A tryptophan set in a loop, among phenylalanines and acidic side chains and near a glycine-rich stretch, marked the binding site on the target, an SMI1/KNR4 family protein from Actinomycetes.

The target sequence was: MWRQLIAQECPEAEAAPGAPPDAVAEAERRLGHPLPDPLRSLLLECDGITGAYGIGVVWDSDTVARENGFFRTWSEFRELYMPFGHLLFFGDDGGGDRFALPVDPVKDDVYAWDHEDDSRVWLTGDLETYVRRALLADARGEDLRNPRSAIPESP

The starting design, a helical minibinder of 80 residues, was: SDEREARKFFLRIMLIRDPELRERKFRRFKERFRDEPWSRELEELIEEYIRELSESPEEERQELERKYLREFLRILRERR

Computed backbone of the complex, before any changes:
């Protein structure tokens, strides 16, 4: 369960009450496609997960719809970035980067989008792993993409 | 060009959600473009953007960003 994972990994994080099914359906209608199953399940249980410092580890359903609509349609982004229609952004690091699930085709992998160079780089194999890492990084005051304590151990 | 780089820089400031990180990025904007003829005017505009953003509900953010980018680009065009 998502709420138990949050309480275990980062007690200071905030998980909003689950989204009503109508709010999720509204988000999907605004997006023009279904939410990927792991994200839909998460939002029905917790309509957003906010880190200890206000970081949107996972945005609420309204924000997901609004942010993706903006990224997909604002003409100024087309001059800087490749299209975003194959990605569904669902969270950020507060510094400009966003995290996404693929949606055409749908896959379980989570990607990190770098706002400085437009790179779309694999981050984790599924949403649960992303949430665990993001909450841990938030609790340690570390960057999710470049954790200072992630130095490999010698064999 | 410096104008193109300033536009890219401002769009990247708009993507930052953490106020402290945004202020740090804005400080770098001021340092990077200090000598440009439009620097003072754009710095004042970005200060106003940050202030208005802090006073506005999240759902109005995109409208504010469209408004301020439009004005930003106007200033760049008039100073060319």
């Amino acid at each position: 369960m998502w709420r138990q994972l949050i309480a275990q990994e980062c007690p200071e994080a905030e998980a909003a009450p689950g989204a009503p099914p109508d709010a999720v359906a509204e988000a999907e209608r605004r997006l023009g496609h279904p939410l990927p199953d792991p994200l839909r399940s998460l939002l029905l249980e917790c309509d957003g997960i906010t880190g200890a410092y206000g970081i949107g580890v996972v945005w609420d359903s309204d924000t997901v719809a609004r942010e993706n609509g903006f990224f997909r349609t604002w003409s100024e982004f087309r001059e800087l970035y490749m299209p975003f229609g194959h990605l569904l952004f669902f969270g950020d690091d507060g510094g400009g980067d966003r995290f996404a699930l693929p949606v055409d085709p749908v896959k379980d992998d989570v990607y990190a989008w770098d706002h400085e160079d437009d790179s779309r780089v694999w981050l984790t194999g599924d949403l649960e792993t992303y949430v665990r890492r993001a909450l841990l990084a938030d609790a340690r005051g570390e960057d999710l993409r470049n954790p200072r304590s992630a130095i490999p151990e010698s064999p | 060009s410096d104008e193109r780089e300033a536009r890219k820089f401002f769009l990247r400031i708009m993507l930052i959600r953490d106020p402290e990180l945004r202020e740090r990025k804005f400080r770098r904007f001021k340092e990077r473009f200090r000598d440009e003829p439009w620097s003072r005017e754009l710095e004042e505009l970005i200060e106003e953007y940050i202030r208005e953003l802090s006073e506005s509900p999240e759902e109005e953010r995109q409208e504010l960003e469209r408004k301020y980018l439009r004005e930003f680009l106007r200033i760049l065009r008039e100073r060319r």

All structures and binding effects described here were computed, and none was measured. Mutations were made only in the binder, each time on the running best, which at first was the starting design.

Round 1 introduced p.Arg17His/p.Glu58Gln/p.Leu69Arg. Arg17, in the loop after helix 1, had formed salt bridges with target Glu67 and Asp92 and a backbone hydrogen bond with Gly94, while lying near the like-charged Arg98. In helix 4, Glu58 had sat near target Glu67, and Leu69 against target Trp74 and Glu76. The variant ranked far lower and could not be placed reliably on the target. A charge in place of leucine may have spoiled a nonpolar contact, but the three effects were not separable.

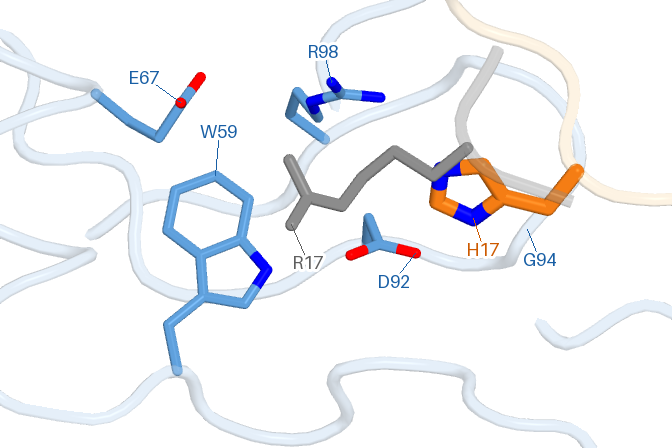
The p.Arg17His site, with the old side chain in gray, the new one in orange, and target residues including Glu67, Asp92, Gly94 and Arg98 in blue. Here and below, any dashes link polar atoms that lie close in one sampled model; the discussion ignores those that don't recur across predictions.

Round 2 tested p.Leu15Ser in helix 1. Leu15 had nestled among target Phe71, Phe77, Tyr81, Trp113 and His115, with its backbone hydrogen-bonded to Arg98. Predicted affinity decreased sharply, and no dependable binding mode emerged. Serine was probably too small and polar to fill this aromatic pocket.

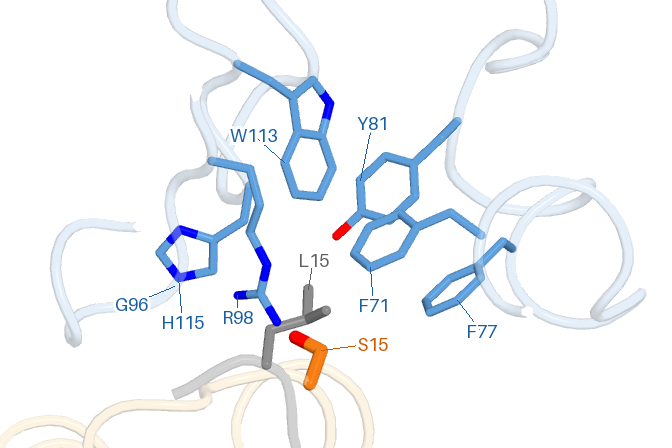
The p.Leu15Ser variant laid onto the earlier pose, among target Phe71, Phe77, Tyr81, Trp113 and His115.

In round 3, p.Arg66Leu replaced a helix 4 arginine that had rested on target Phe70 and Trp74. Predicted affinity was much lower. Leucine still met both rings, while elsewhere binder Arg12 lost its salt bridge to target Glu116. The local contacts did not explain the drop, although arginine can offer aromatic rings a long reach and a cation–π attraction that leucine lacks.

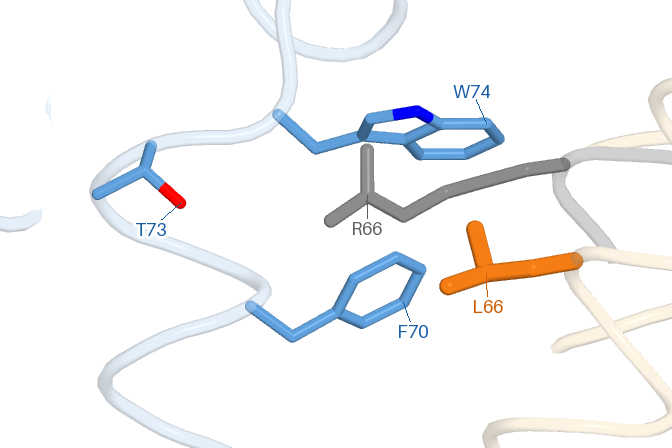
Binder p.Arg66Leu beside target Phe70, Thr73 and Trp74.

Round 4 combined p.Arg7His/p.Leu15Trp/p.Glu59Arg. Arg7 of helix 1 had paired with target Glu76 and Glu79, Leu15 had filled the aromatic pocket, and Glu59 of helix 4 had grazed target Arg66. This design ranked far lower. Neither His7 nor Arg59 held a contact. Trp15 hydrogen-bonded to target Tyr81 but did not meet Trp113, and the binder shifted, its Leu11 leaving target Trp74. An oversized pocket residue and the lost salt bridges were both plausible causes.

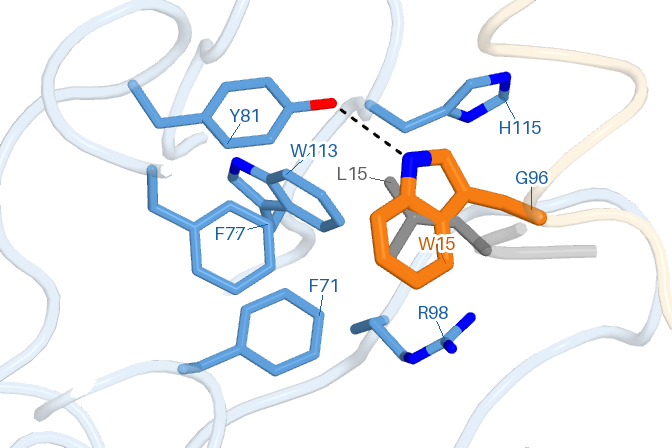
The p.Leu15Trp site with target Phe71, Phe77, Tyr81, Arg98, Trp113 and His115.

Round 5 made p.Gln62His in helix 4, where glutamine had lain against target Arg66 and Phe70 and hydrogen-bonded to the backbone of that arginine. Predicted affinity increased, and the variant became the running best. His62 kept the Phe70 contact and formed a hydrogen bond to target Glu67, suggesting that a polar ring suited this junction of aromatic and acidic surface. Elsewhere, binder Arg7 gained a hydrogen bond to the backbone of target Glu76, and binder Arg12 lost its salt bridge to Glu116.

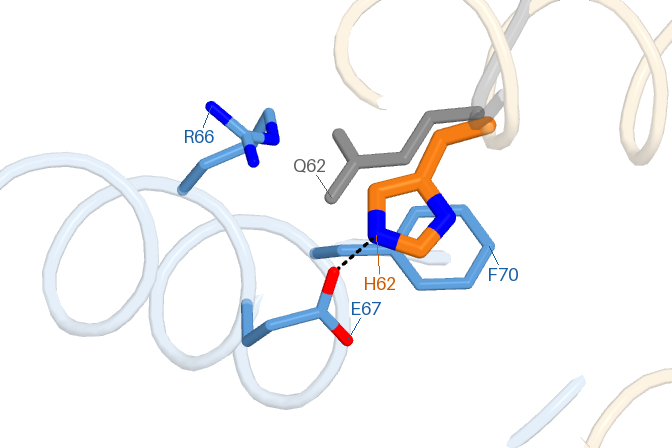
Binder p.Gln62His next to target Arg66, Glu67 and Phe70.

Round 6 applied p.Lys8Tyr/p.Glu59Trp/p.His62Asn to the His62 design. Lys8 of helix 1 had leaned on target Leu80, Glu59 on target Arg66, and His62 had engaged target Glu67 and Phe70. The combination ranked much lower, with no trustworthy model of the complex. Removing the histidine ring or adding bulky aromatics could have been responsible.

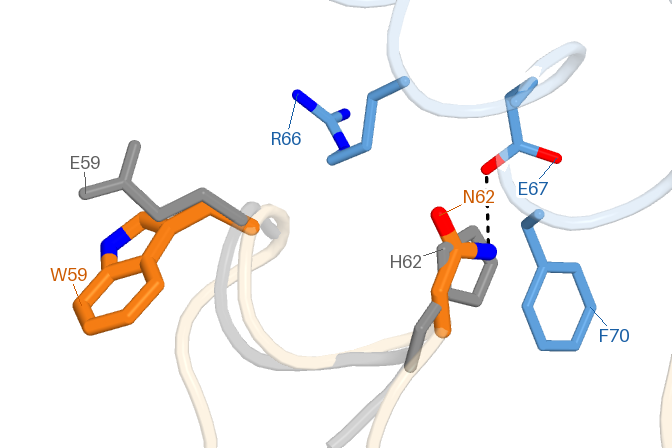
The p.His62Asn and p.Glu59Trp sites with target Arg66, Glu67 and Phe70.

In round 7, p.Leu15Ala shortened the leucine held in the target's aromatic pocket. A large decrease in predicted affinity followed, and the binder's placement became uncertain. Since alanine is nonpolar yet fared poorly like serine, the pocket appeared to need side-chain volume, beyond a mere absence of polarity.

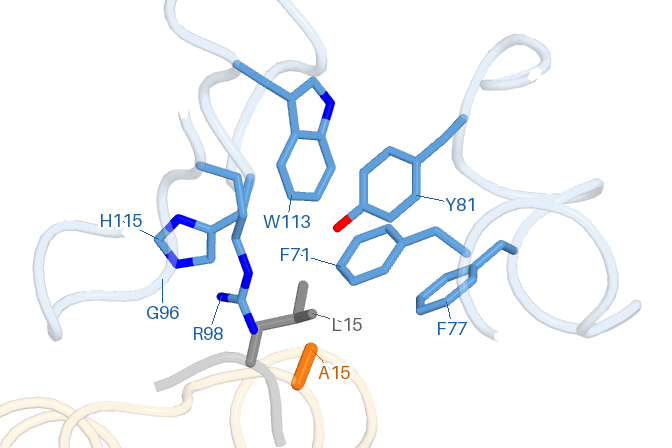
The p.Leu15Ala variant superimposed on the earlier pose, with target Phe71, Phe77, Tyr81, Trp113 and His115.

Round 8 examined p.Met14Val, at a helix 1 methionine that had touched target Trp74. Predicted affinity was far lower. Val14 made no lasting contact, and binder Arg7 lost its hydrogen bond to the Glu76 backbone, although binder Arg12 regained its salt bridge and binder Glu65 met target Phe70. Valine was probably too short to reach the tryptophan, and its β-branched shape is also less favorable in a helix.

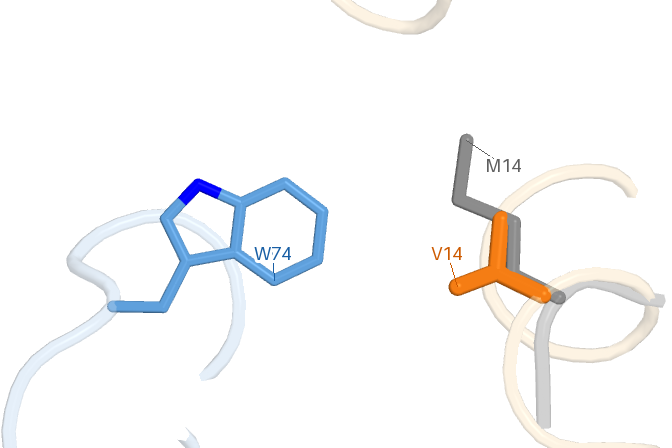
Binder p.Met14Val and target Trp74.

Round 9 brought together p.Arg12Lys/p.Arg17Gln/p.Leu21Lys. Arg12 of helix 1 had contacted target His115 and Glu116, Arg17 had paired with target Asp92 close to Arg98, and Leu21 of helix 2 had brushed target Gly94 and Gly95. The design ranked higher, and all three mutations were carried forward. Lys12 kept the arginine's contacts and added a salt bridge to Glu116. Gln17 gave up the Asp92 salt bridge but kept the backbone bond to Gly94 and added a hydrogen bond to the backbone of target Gly96. Lys21 remained peripheral. Relief of repulsion from Arg98 and the new polar contacts may have helped, but no mutation could be credited alone.

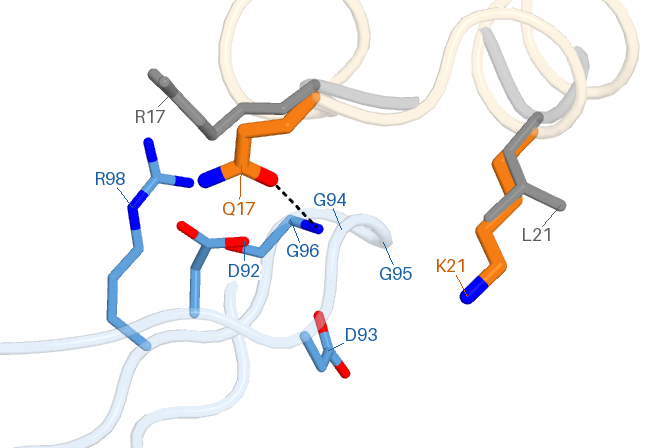
The p.Arg17Gln and p.Leu21Lys sites along target Asp92 to Gly96, with Arg98.

In round 10, p.Arg27Glu reversed the charge of a helix 2 residue that had no stable contact with the target. Predicted affinity was essentially unchanged, and the mutation was not kept. Glu27 likewise stayed clear of the target, which probably explained the tolerance.

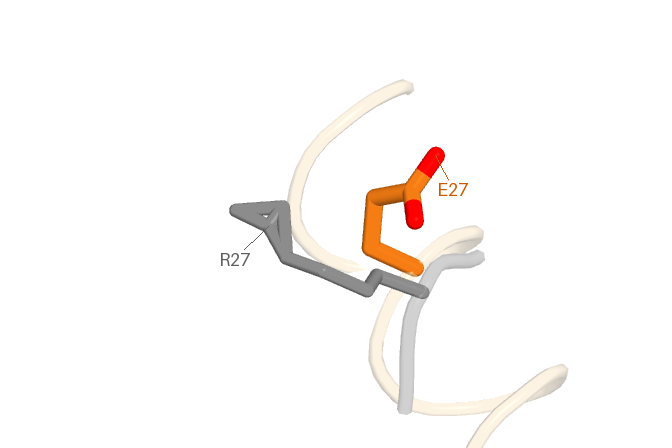
Binder p.Arg27Glu, with no target residue near enough to draw.

Round 11 tested p.Glu59Arg/p.Arg66Val/p.Arg79Tyr, all in helix 4. Glu59 had contacted target Arg66, the binder's own Arg66 had lain across target Phe70 and Trp74, and binder Arg79 had been outside the interface. The variant ranked far below the running best. None of the new side chains held on to the target, and the pose moved, separating binder Lys12, His62 and Leu69 from their respective interactions with Glu116, Glu67 and Trp74. Lost packing over the aromatic rings was one possible cause.

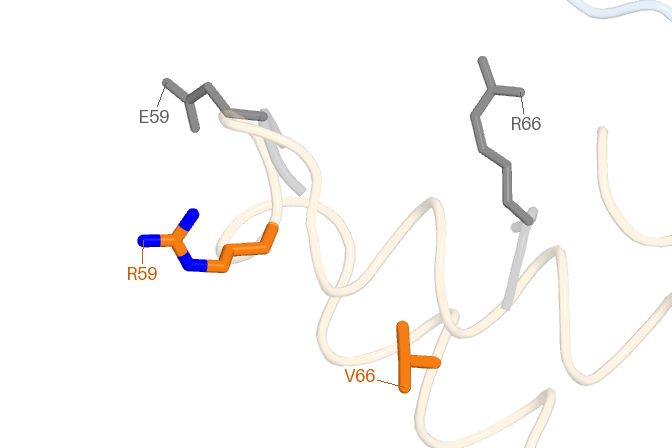
The p.Arg66Val and p.Glu59Arg sites, with the old binder laid onto the new pose and no target residue near enough to draw.

Round 12 isolated p.Glu59Arg, at the glutamate adjoining target Arg66. It ranked about level with the running best and was not adopted. Arg59 only skimmed the target arginine, so this contact seemed to matter little, and the mutation was unlikely by itself to explain rounds 4 and 11.

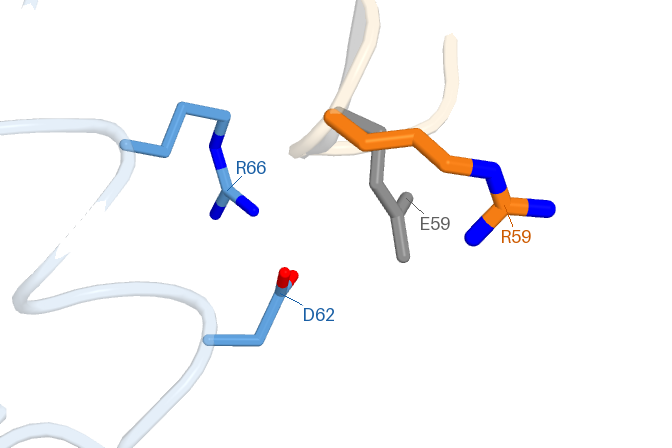
Binder p.Glu59Arg near target Asp62 and Arg66.

Round 13 introduced p.Lys12Glu/p.Leu15Met/p.Lys25His. Lys12 and the helix 2 residue Lys25 had both formed salt bridges with target Glu116, while Leu15 had occupied the pocket. Predicted affinity decreased greatly. Glu12 put a negative charge beside Glu116, His25 scarcely reached it, and Met15 stayed in the pocket but lost target Phe77. Exchanging attraction for repulsion was a likely cause, though a poorer pocket fit may have contributed.

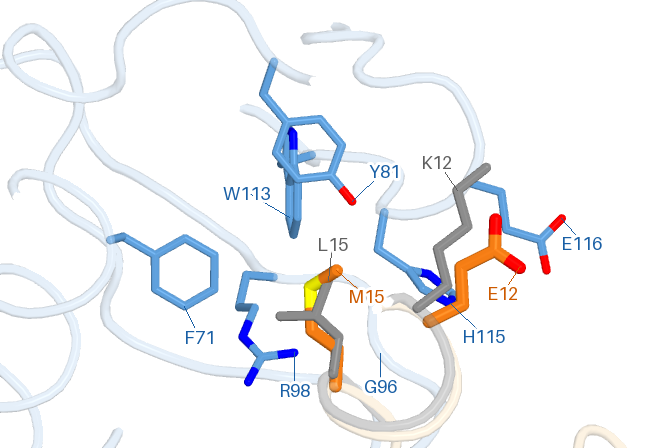
The p.Leu15Met and p.Lys12Glu sites with target Phe71, Tyr81, Trp113, His115 and Glu116.

Round 14 comprised p.Met14Ser/p.Gln17Ile/p.Glu59Asp. In the running best, Met14 had lightly touched target Trp74, Gln17 had bonded to the target's glycine-rich loop, and Glu59 had met target Arg66. The result ranked much lower. Ser14 and Asp59 lost touch with the target, and Ile17 retained its contacts with Asp92 and Gly94 but lacked the hydrogen bond to Gly96. Any of these losses may have mattered, and the one at position 14 echoed round 8.

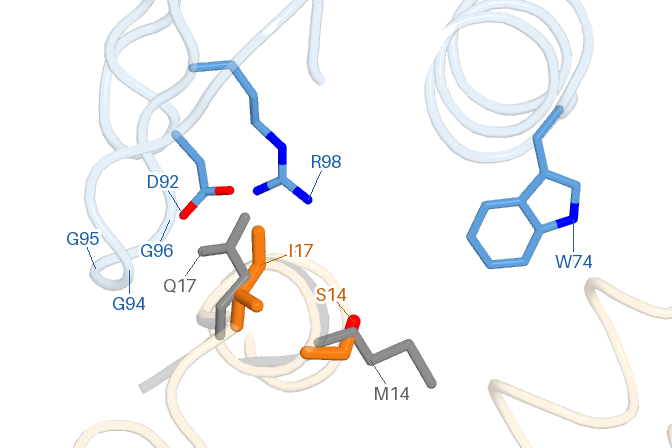
The p.Gln17Ile and p.Met14Ser sites with target Trp74, Asp92, Gly94 and Gly96.

In round 15, p.Leu15Glu/p.Ile16Gln/p.His62Tyr altered the pocket leucine, the loop isoleucine that had rested on target Gly95, and the histidine facing target Glu67 and Phe70. Predicted affinity was far lower, and no convincing bound arrangement was found. Burying a carboxylate among aromatic rings would be expected to be costly, although the other mutations could have shared the blame.

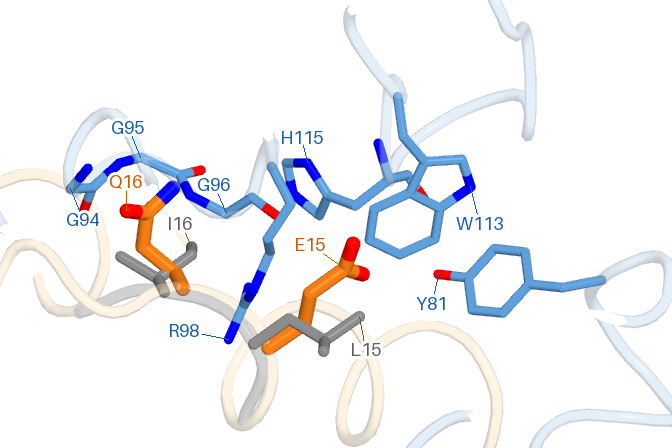
The p.Leu15Glu and p.Ile16Gln sites overlaid on the earlier pose, with target Tyr81, Gly95, Arg98, Trp113 and His115.

Round 16 tested p.Arg66Val alone, at the binder arginine covering target Phe70 and Trp74. Predicted affinity decreased steeply, and the complex could not be modelled with confidence. This mutation could thus have sufficed for the drop in round 11. With the leucine result, it suggested that a shorter, purely nonpolar side chain could not stand in for arginine on these rings.

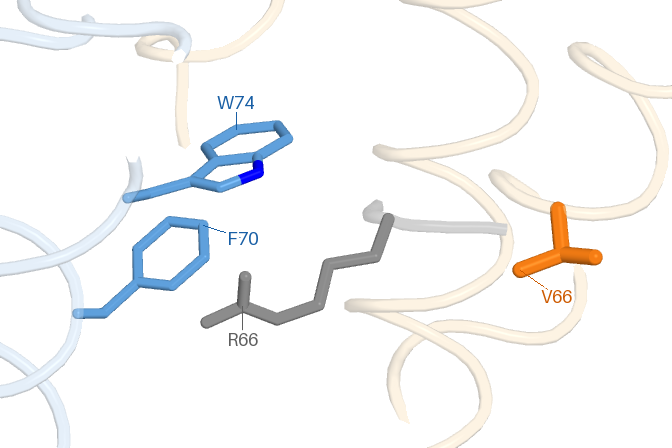
The p.Arg66Val variant placed on the earlier pose, beside target Phe70 and Trp74.

Round 17 made p.Glu41Asp in helix 3, at a residue that had not engaged the target. The ranking hardly moved, and the running best was retained. Asp41 also found no partner on the target, consistent with a conservative change outside the interface.

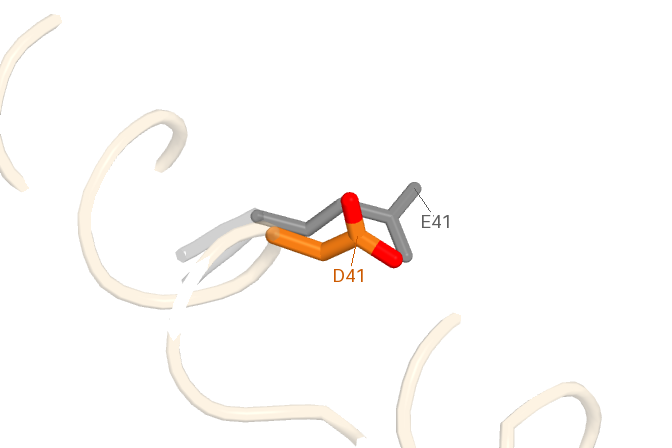
Binder p.Glu41Asp, with no target residue within drawing range.

The best design overall was that of round 9, carrying p.Arg12Lys/p.Arg17Gln/p.Leu21Lys/p.Gln62His. It ranked far higher than the starting design, and its interface was predicted with confidence.

Its sequence was: SDEREARKFFLKIMLIQDPEKRERKFRRFKERFRDEPWSRELEELIEEYIRELSESPEEERHELERKYLREFLRILRERR

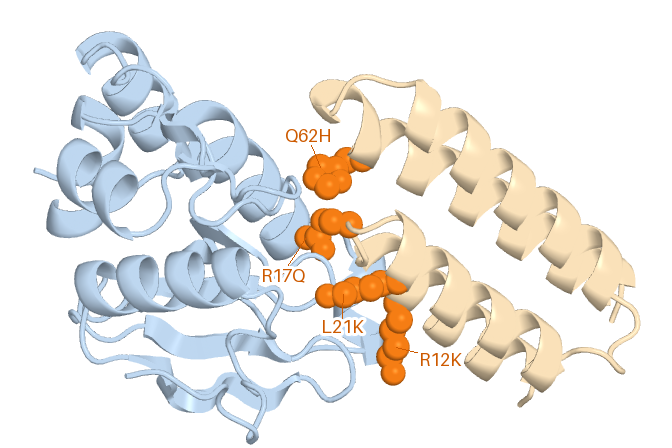
The whole final complex, with the target in pale blue, the binder in pale orange, and side chains that differ from the start as orange spheres.

Taken together, the predictions favored a binder anchored by leucine at position 15, in the pocket of target Phe71, Phe77, Tyr81, Trp113 and His115. Over target Phe70 and Trp74 they favored arginine at binder position 66 and methionine at 14, with binder Leu11 and Leu69 adding nonpolar contact and histidine at 62 linking Phe70 to Glu67. Basic side chains faced the target's acids, with Arg7 at Glu76 and Glu79, and Lys12 and Lys25 at Glu116. Binder residues 16 to 18 followed the glycine-rich loop, with a neutral, hydrogen-bonding glutamine at 17, although these charge and loop preferences rested on combined mutations.

The clearest changes to avoid were small residues at position 15, leucine or valine at 66, and valine at 14. Bulky or acidic residues at 15 and an acid facing target Glu116 were also disfavored, though only in combinations. Binder positions 27, 41 and 59 accepted the single mutations tried there with little change in predicted affinity.